Mutating a minibinder against a PAAR motif-containing protein from Paludibacterium

A lone cysteine, set in a β-strand near hydrophobic loops, marked the site on the target, a PAAR motif-containing protein from Paludibacterium (possibly one domain of it). All structures and outcomes below come from prediction and may not hold for real binding.

Target sequence: MTTAQPYYLATIGSRTRRGGTVVTASSGMELIARVGDKVRYPDGSETEIVSGAGSLLLIAGRPAAIVGSELANGDRIVTTTQTSCAVMPEGKRAVGFLDPAYLGH

Starting binder sequence: QKPPKAPIQYTIILRPKDIRLIKQTLKYLYEQLFGEKVDLKEIDKKFIKKLKKKAKENGIKIRFEPN

The two are predicted to dock like this:
Amino acid sequence: MTTAQPYYLATIGSRTRRGGTVVTASSGMELIARVGDKVRYPDGSETEIVSGAGSLLLIAGRPAAIVGSELANGDRIVTTTQTSCAVMPEGKRAVGFLDPAYLGH
Amino acid sequence: QKPPKAPIQYTIILRPKDIRLIKQTLKYLYEQLFGEKVDLKEIDKKFIKKLKKKAKENGIKIRFEPN
Repeated sequence: MTTAQPYYLATIGSRTRRGGTVVTASSGMELIARVGDKVRYPDGSETEIVSGAGSLLLIAGRPAAIVGSELANGDRIVTTTQTSCAVMPEGKRAVGFLDPAYLGH
Repeated sequence: QKPPKAPIQYTIILRPKDIRLIKQTLKYLYEQLFGEKVDLKEIDKKFIKKLKKKAKENGIKIRFEPN
């Protein structure tokens, strides 16, 4: 039997595969990142988070970001700063889960 | 009138390592499912029970796990 793996919510300070760091827009969402939040690289360039937990958890209308979230430039979130909150898809994928076309509607 | 129950499709796992983060997550889920804002101070056992029922009606299971 295969055991489902949890996907932890990403935060400010989450790191990406290509060395970026999640920075939160001044939306009032202090810890948990969401689709549309920015990632900054050491060279000063930025990209944005484009996929997350789909319909399972929305933060002000946009999906929460998770470990595994894709960025607009093809990078991905690989770490988080917390182990308290995770989502786990059951057997079938959540509506919009890790889907950059899903905007939270 | 109760909506039809949906099959469980997703689980939110909450571990009580960071209670503030758990409450923020529960607040966001409540606002998503009920369409109204809630203060973090209102999150108690009754609130969580109500939220679990509503989440299950929408195919979402809330699971509290030990640290």

The 67-residue binder paired its first strand with the target's through backbone hydrogen bonds to target Ser84, Ala86 and Met88. Binder Leu14 rested on that cysteine, Cys85, while the first helix covered target Ile32, Leu57 and Ile59. Each step introduced mutations into the running best and was judged against it.

The first step changed tyrosine 10 to serine and glutamine 24 to leucine, and the modelled interface improved. Serine, in the first strand, kept the contact with target Leu56 but gave up Ala94, while the helical leucine only grazed the target. Binder Gln9 now lay against target Arg93, perhaps because losing the ring made room. Both mutations were carried forward.

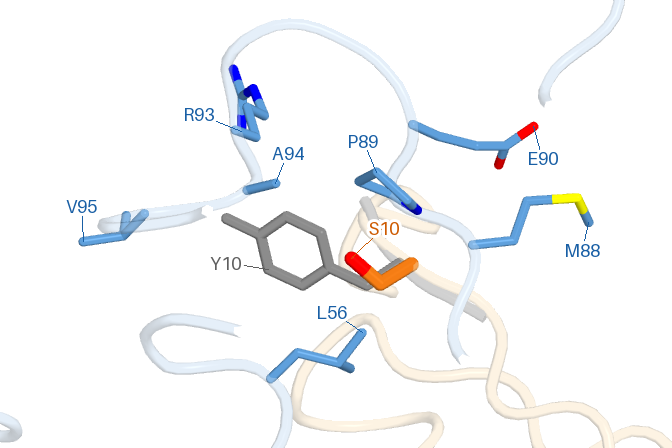
Tyrosine 10 to serine near target Leu56 and Ala94, with the old side chain gray, the new one orange and target residues blue. In every panel, a dashed line is a polar contact in that particular model; only those that persist from model to model count as bonds in the text.

Proline 7 to threonine with arginine 63 to glutamine was predicted to be neutral, leaving the running best unchanged. Loop position 7 loosened its contact with target Arg93, and position 63 in the second strand stopped brushing target Met88. Both contacts appeared dispensable.

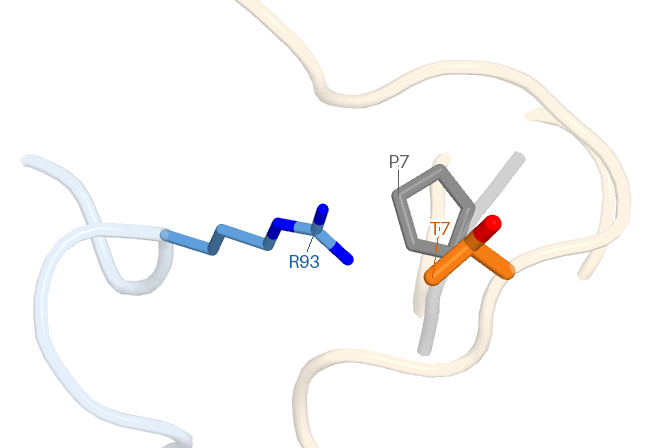
Proline 7 to threonine beside target Arg93.

Lysine 2 to asparagine with serine 10 to tyrosine scored below the running best and was discarded. The ring regained target Ala94, but binder Lys17 lost a backbone hydrogen bond with target Ser84. Since position 2 made no lasting contact, tyrosine was the likelier cause.

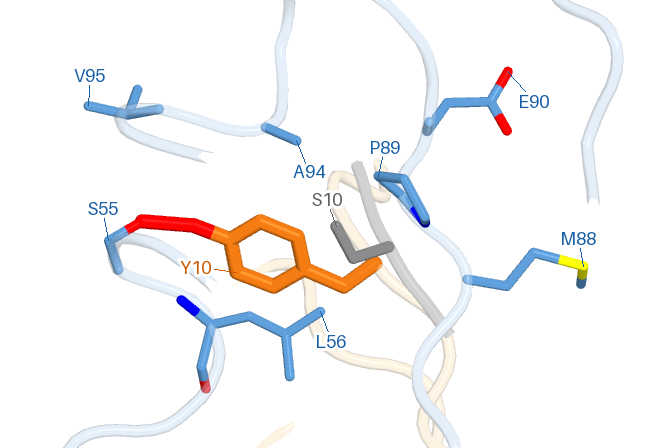
Serine 10 to tyrosine near target Leu56 and Ala94.

Proline 4 to serine and isoleucine 22 to valine raised predicted affinity and were retained. Loop position 4 stayed clear of the target, and the helical valine, like isoleucine, skimmed target Ser84 and Cys85. Binder Arg15 gained a hydrogen bond to the backbone of target Thr83, but other contacts disappeared, leaving no clear explanation.

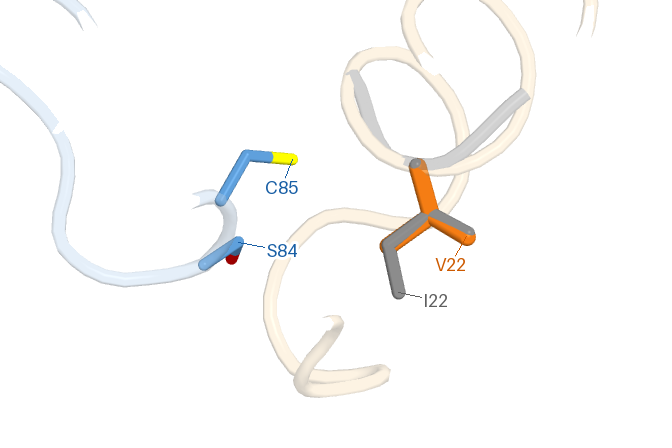
Isoleucine 22 to valine beside target Ser84 and Cys85.

The next step combined lysine 17 to serine, arginine 20 to leucine and threonine 25 to valine, and was predicted to strengthen binding. Loop position 17 switched its hydrogen bond from target Thr83 to Ser84, and position 20 withdrew from the interface. In the first helix, valine settled against target Leu57 and Cys85, which threonine had only skimmed. Exchanging a hydroxyl for a methyl plausibly suited this nonpolar patch, although no mutation was tested alone. All three entered the running best.

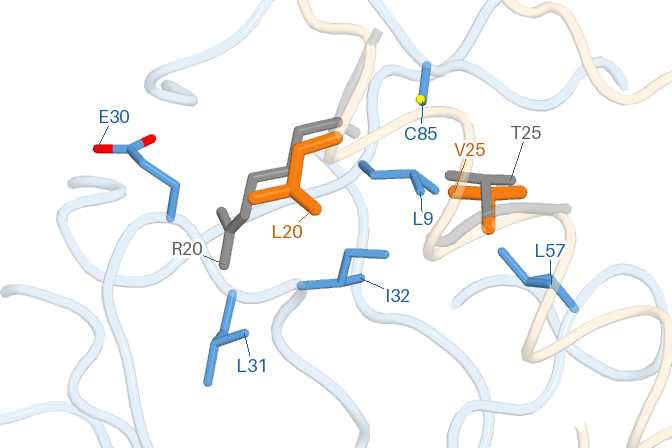
Threonine 25 to valine and arginine 20 to leucine, with target Glu30, Leu31, Leu57 and Cys85.

With glutamine 9 to phenylalanine and isoleucine 13 to threonine, the modelled interface deteriorated sharply, and the pair was rejected. Isoleucine had lain against target Ala86 and Met88 from the paired strand; neither new residue held a contact. The binder shifted, losing backbone hydrogen bonds to both target residues, which suggested that a nonpolar side chain helped secure the pairing.

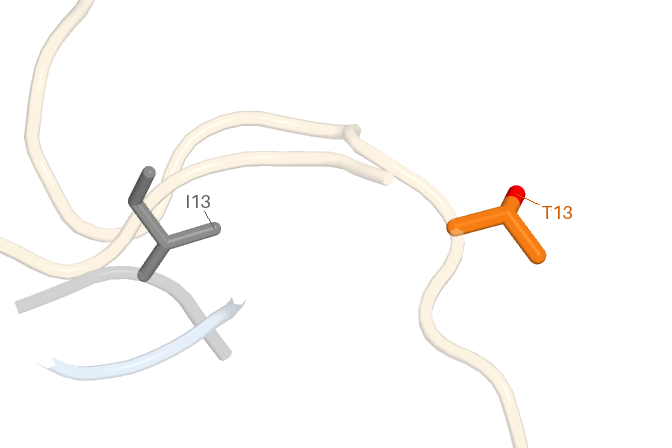
Isoleucine 13 to threonine, with the old binder laid onto the new pose and no target residue near enough to draw.

Valine 22 to threonine with valine 25 to isoleucine lowered predicted affinity and was dropped. Threonine lost touch with target Ser84 and Cys85, while isoleucine additionally reached target Leu9. Binder Arg15 and Ser17 lost hydrogen bonds, so the extra bulk may have displaced the neighbouring strand and loop.

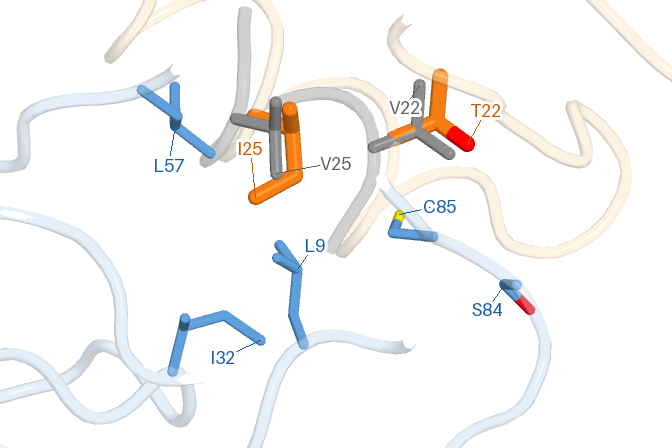
Valine 25 to isoleucine and valine 22 to threonine, with target Leu9, Leu57, Ser84 and Cys85.

Lysine 23 to leucine with glutamate 57 to lysine scored above the running best and replaced it. Neither helical position made steady contact before or after. However, binder Asn58 gained hydrogen bonds to target Arg93, and binder Tyr28 reached target Ala60, so the benefit was presumably indirect.

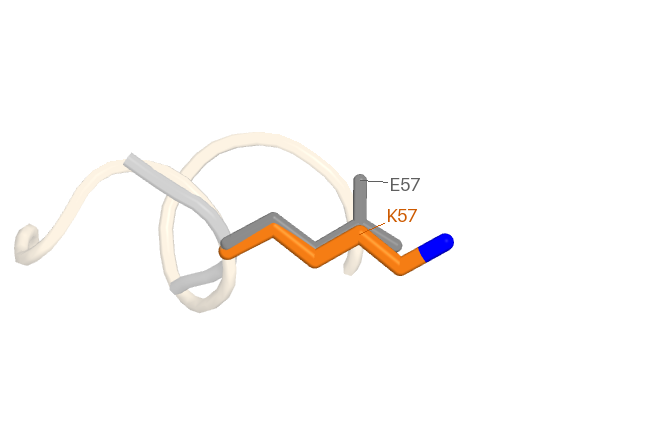
Glutamate 57 to lysine, with no target residue near enough to draw.

Valine 22 to lysine, tyrosine 28 to tryptophan and leucine 29 to glutamine, all in the first helix, were together predicted to be deleterious and were not kept. Lysine merely brushed target Cys85. Tryptophan retained target Ile59 and gained Ile32, but lost Ala60 and the hydrogen bond to Glu30, having no hydroxyl. Glutamine traded packing on target Leu57 for a hydrogen bond to the Leu56 backbone.

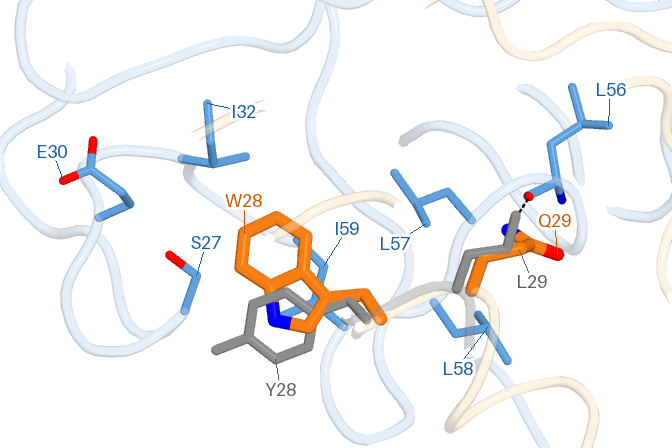
Tyrosine 28 to tryptophan and leucine 29 to glutamine, with target Glu30, Ile32, Leu56, Leu57 and Ile59.

Leucine 14 to asparagine with asparagine 58 to glutamate was predicted to weaken binding greatly and was set aside. The polar residue in the first strand no longer covered target Cys85, and the binder moved. Glutamate, in the second helix, kept only the backbone hydrogen bond with target Arg93. Loss of the hydrophobic leucine was a plausible, though unisolated, cause.

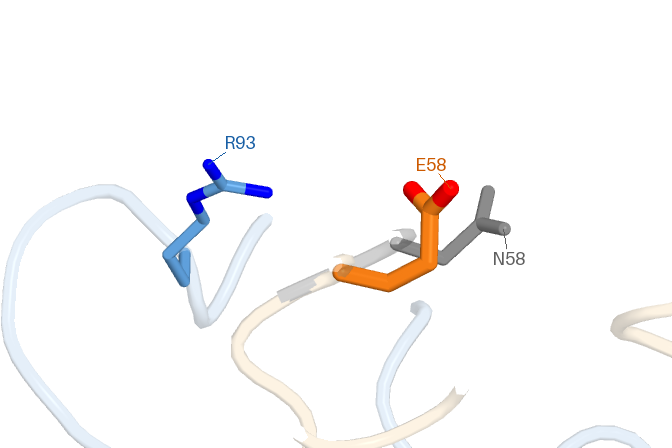
Asparagine 58 to glutamate beside target Arg93.

After serine 10 to alanine and serine 17 to glycine, predicted affinity was lower, so both serines stayed. Alanine still touched target Leu56 and Pro89 but lacked the hydrogen bond serine had by then formed to the Glu90 backbone. Glycine held target Ser84 only through a backbone bond. Either missing hydroxyl, or a more flexible loop, could have contributed.

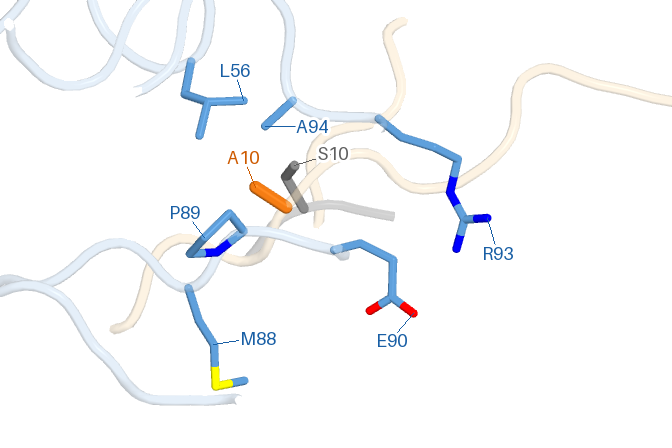
Serine 10 to alanine near target Leu56, Pro89 and Glu90.

Leucine 21 to valine with valine 22 to aspartate scored level with the running best, which stood. The shorter helical residue at 21 kept target Ile32 and Gln82 but exchanged Cys85 for Ser84. Aspartate hydrogen-bonded to that serine, possibly offsetting the lost packing.

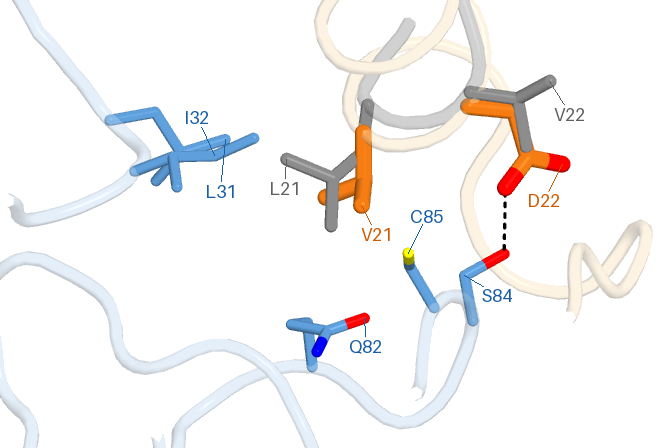
Leucine 21 to valine and valine 22 to aspartate, with target Ile32, Gln82, Ser84 and Cys85.

Proline 16 to asparagine, glutamine 32 to histidine and isoleucine 60 to leucine scored far below the running best and were abandoned. Glutamine had reached from the first helix to hydrogen-bond with the backbone of target Ser55 and Leu58; histidine only leaned on Leu58, perhaps too short and rigid to substitute. Loop position 16 also lost its light touch on target Ser84, and position 60 in the second strand lost target Arg93, so the cause remained uncertain.

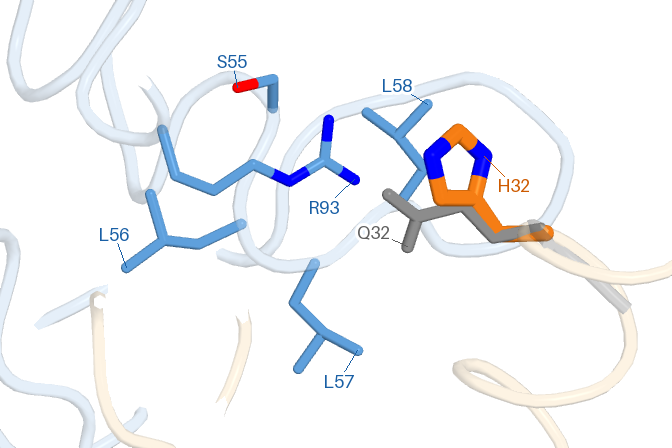
Glutamine 32 to histidine near target Ser55, Leu57 and Leu58.

Leucine 29 to methionine with asparagine 58 to aspartate left predicted affinity about the same and was not adopted. Aspartate formed a salt bridge with target Arg93, while methionine loosened the contact with target Leu57. The effects may have cancelled, or both been small.

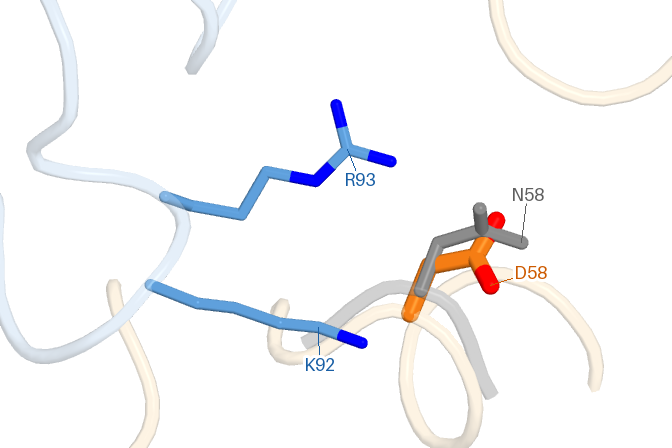
Asparagine 58 to aspartate beside target Lys92 and Arg93.

For aspartate 18 to asparagine with tyrosine 28 to histidine, the prediction was neutral, and the running best remained. Loop position 18 bonded to target Ser84 through the backbone, apparently needing no charge. Histidine lost target Ala60 but, as a polar ring, preserved the Glu30 hydrogen bond and Ile59 packing.

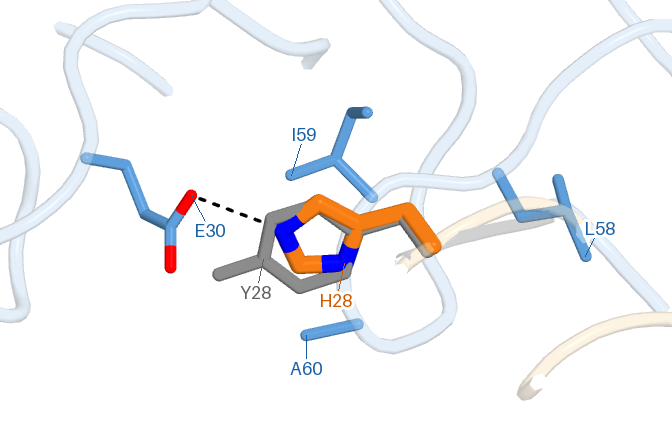
Tyrosine 28 to histidine near target Glu30, Ile59 and Ala60.

Leucine 24 to methionine with leucine 29 to glutamine scored about the same and was passed over. Methionine reached target Glu30, and glutamine again swapped target Leu57 for the Leu56 backbone. This hinted that the earlier decline with glutamine owed more to the accompanying lysine or tryptophan.

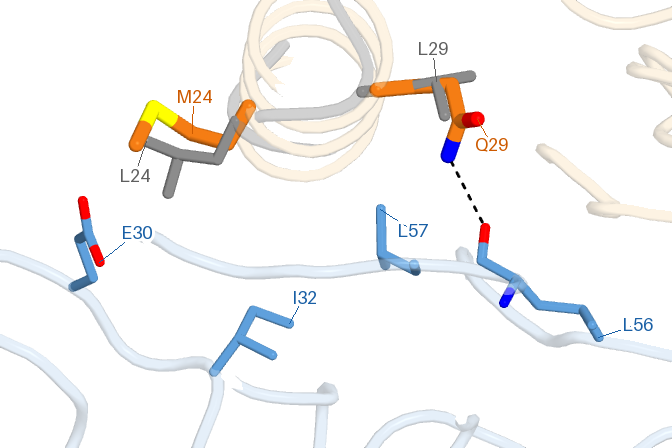
Leucine 29 to glutamine and leucine 24 to methionine, with target Glu30, Leu56 and Leu57.

The modelled interface deteriorated with isoleucine 12 to valine and leucine 29 to aspartate, and neither was kept. Packing on target Leu56 from the first strand, and on Leu57 from the helix, faded to glancing contact. Aspartate also placed a charge beside these leucines without glutamine's hydrogen bond, which was probably unfavourable.

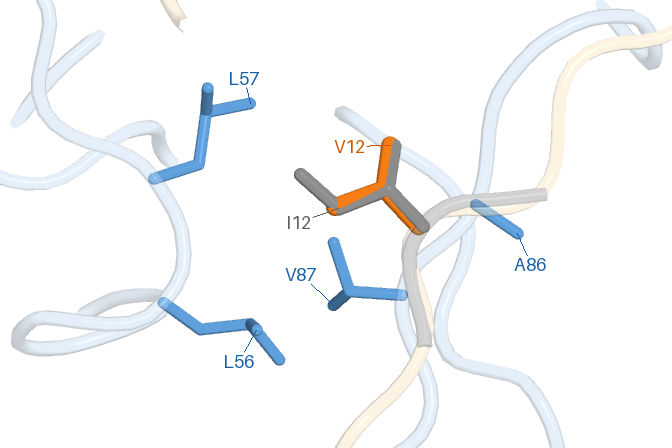
Isoleucine 12 to valine near target Leu56, Ala86 and Val87.

Serine 10 to glycine with leucine 21 to alanine made little difference to predicted affinity, so the running best held. Both smaller residues only grazed their former target partners, while binder Gln9 gained contacts with target Ser55, Glu90 and Arg93, perhaps compensating. The hydroxyl at position 10 therefore seemed inessential.

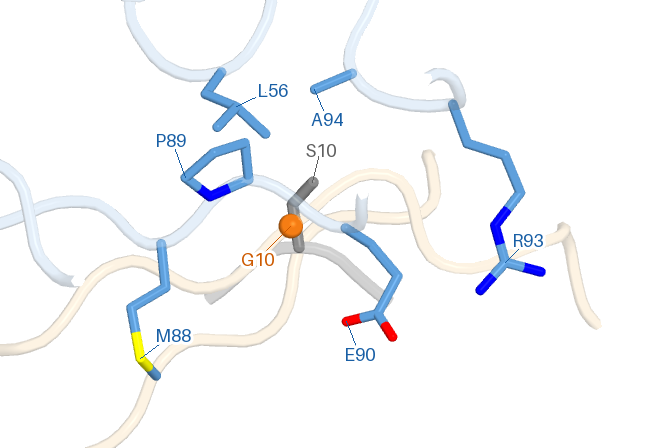
Serine 10 to glycine near target Leu56, Pro89 and Glu90.

Serine 10 to tyrosine with arginine 63 to glutamate was predicted to weaken binding and was rejected. Tyrosine made extensive contacts, including target Ala53, Ala94 and Phe97, while position 63 left target Met88. Binder Thr11 and Ile13 lost packing on target Met88 and Ala86 respectively, so the ring may have gained its contacts at the strand's expense.

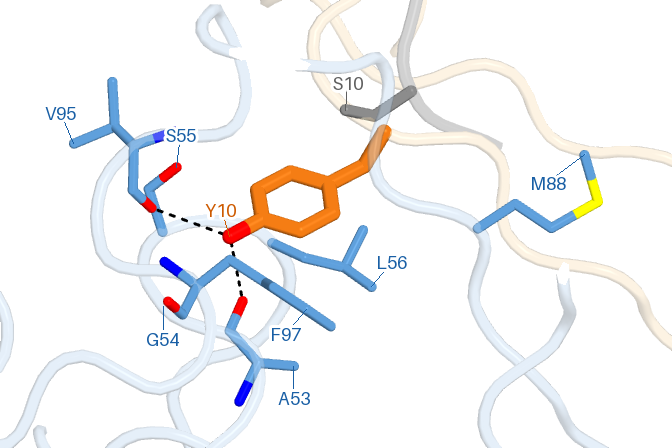
Serine 10 to tyrosine near target Ala53, Leu56, Val95 and Phe97.

The best design overall was thus the one completed by lysine 23 to leucine and glutamate 57 to lysine. It scored far above the starting binder, with a confidently predicted interface.

Final binder sequence: QKPSKAPIQSTIILRPSDILLVLLVLKYLYEQLFGEKVDLKEIDKKFIKKLKKKAKKNGIKIRFEPN

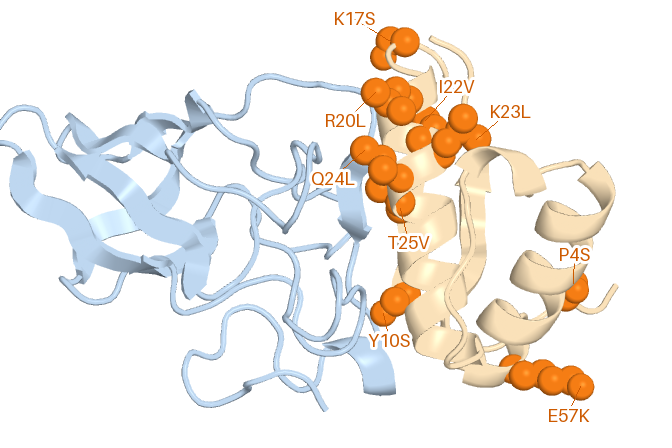
The final complex, with the target pale blue, the binder pale orange and side chains that differ from the start as orange spheres.

The predictions favoured a binder strand paired with target Ser84 to Met88, with nonpolar Ile12, Ile13 and Leu14 covering target Leu56, Met88 and Cys85, and a small residue, such as serine, at position 10. Binder Arg15, Ser17 and Asp18 supplied hydrogen bonds around target Ser84. Along the first helix, they favoured a compact hydrophobic residue at 25, a hydrogen-bonding ring at 28 facing target Glu30 and Ile59, and glutamine at 32 for the target loop's backbone. Asparagine or aspartate at 58 suited target Arg93, and position 21 tolerated smaller residues. Judging from combined mutations, the choices to avoid were polar residues at 13 or 14, tyrosine at 10, extra bulk at 25 or 28, aspartate at 29 and histidine at 32.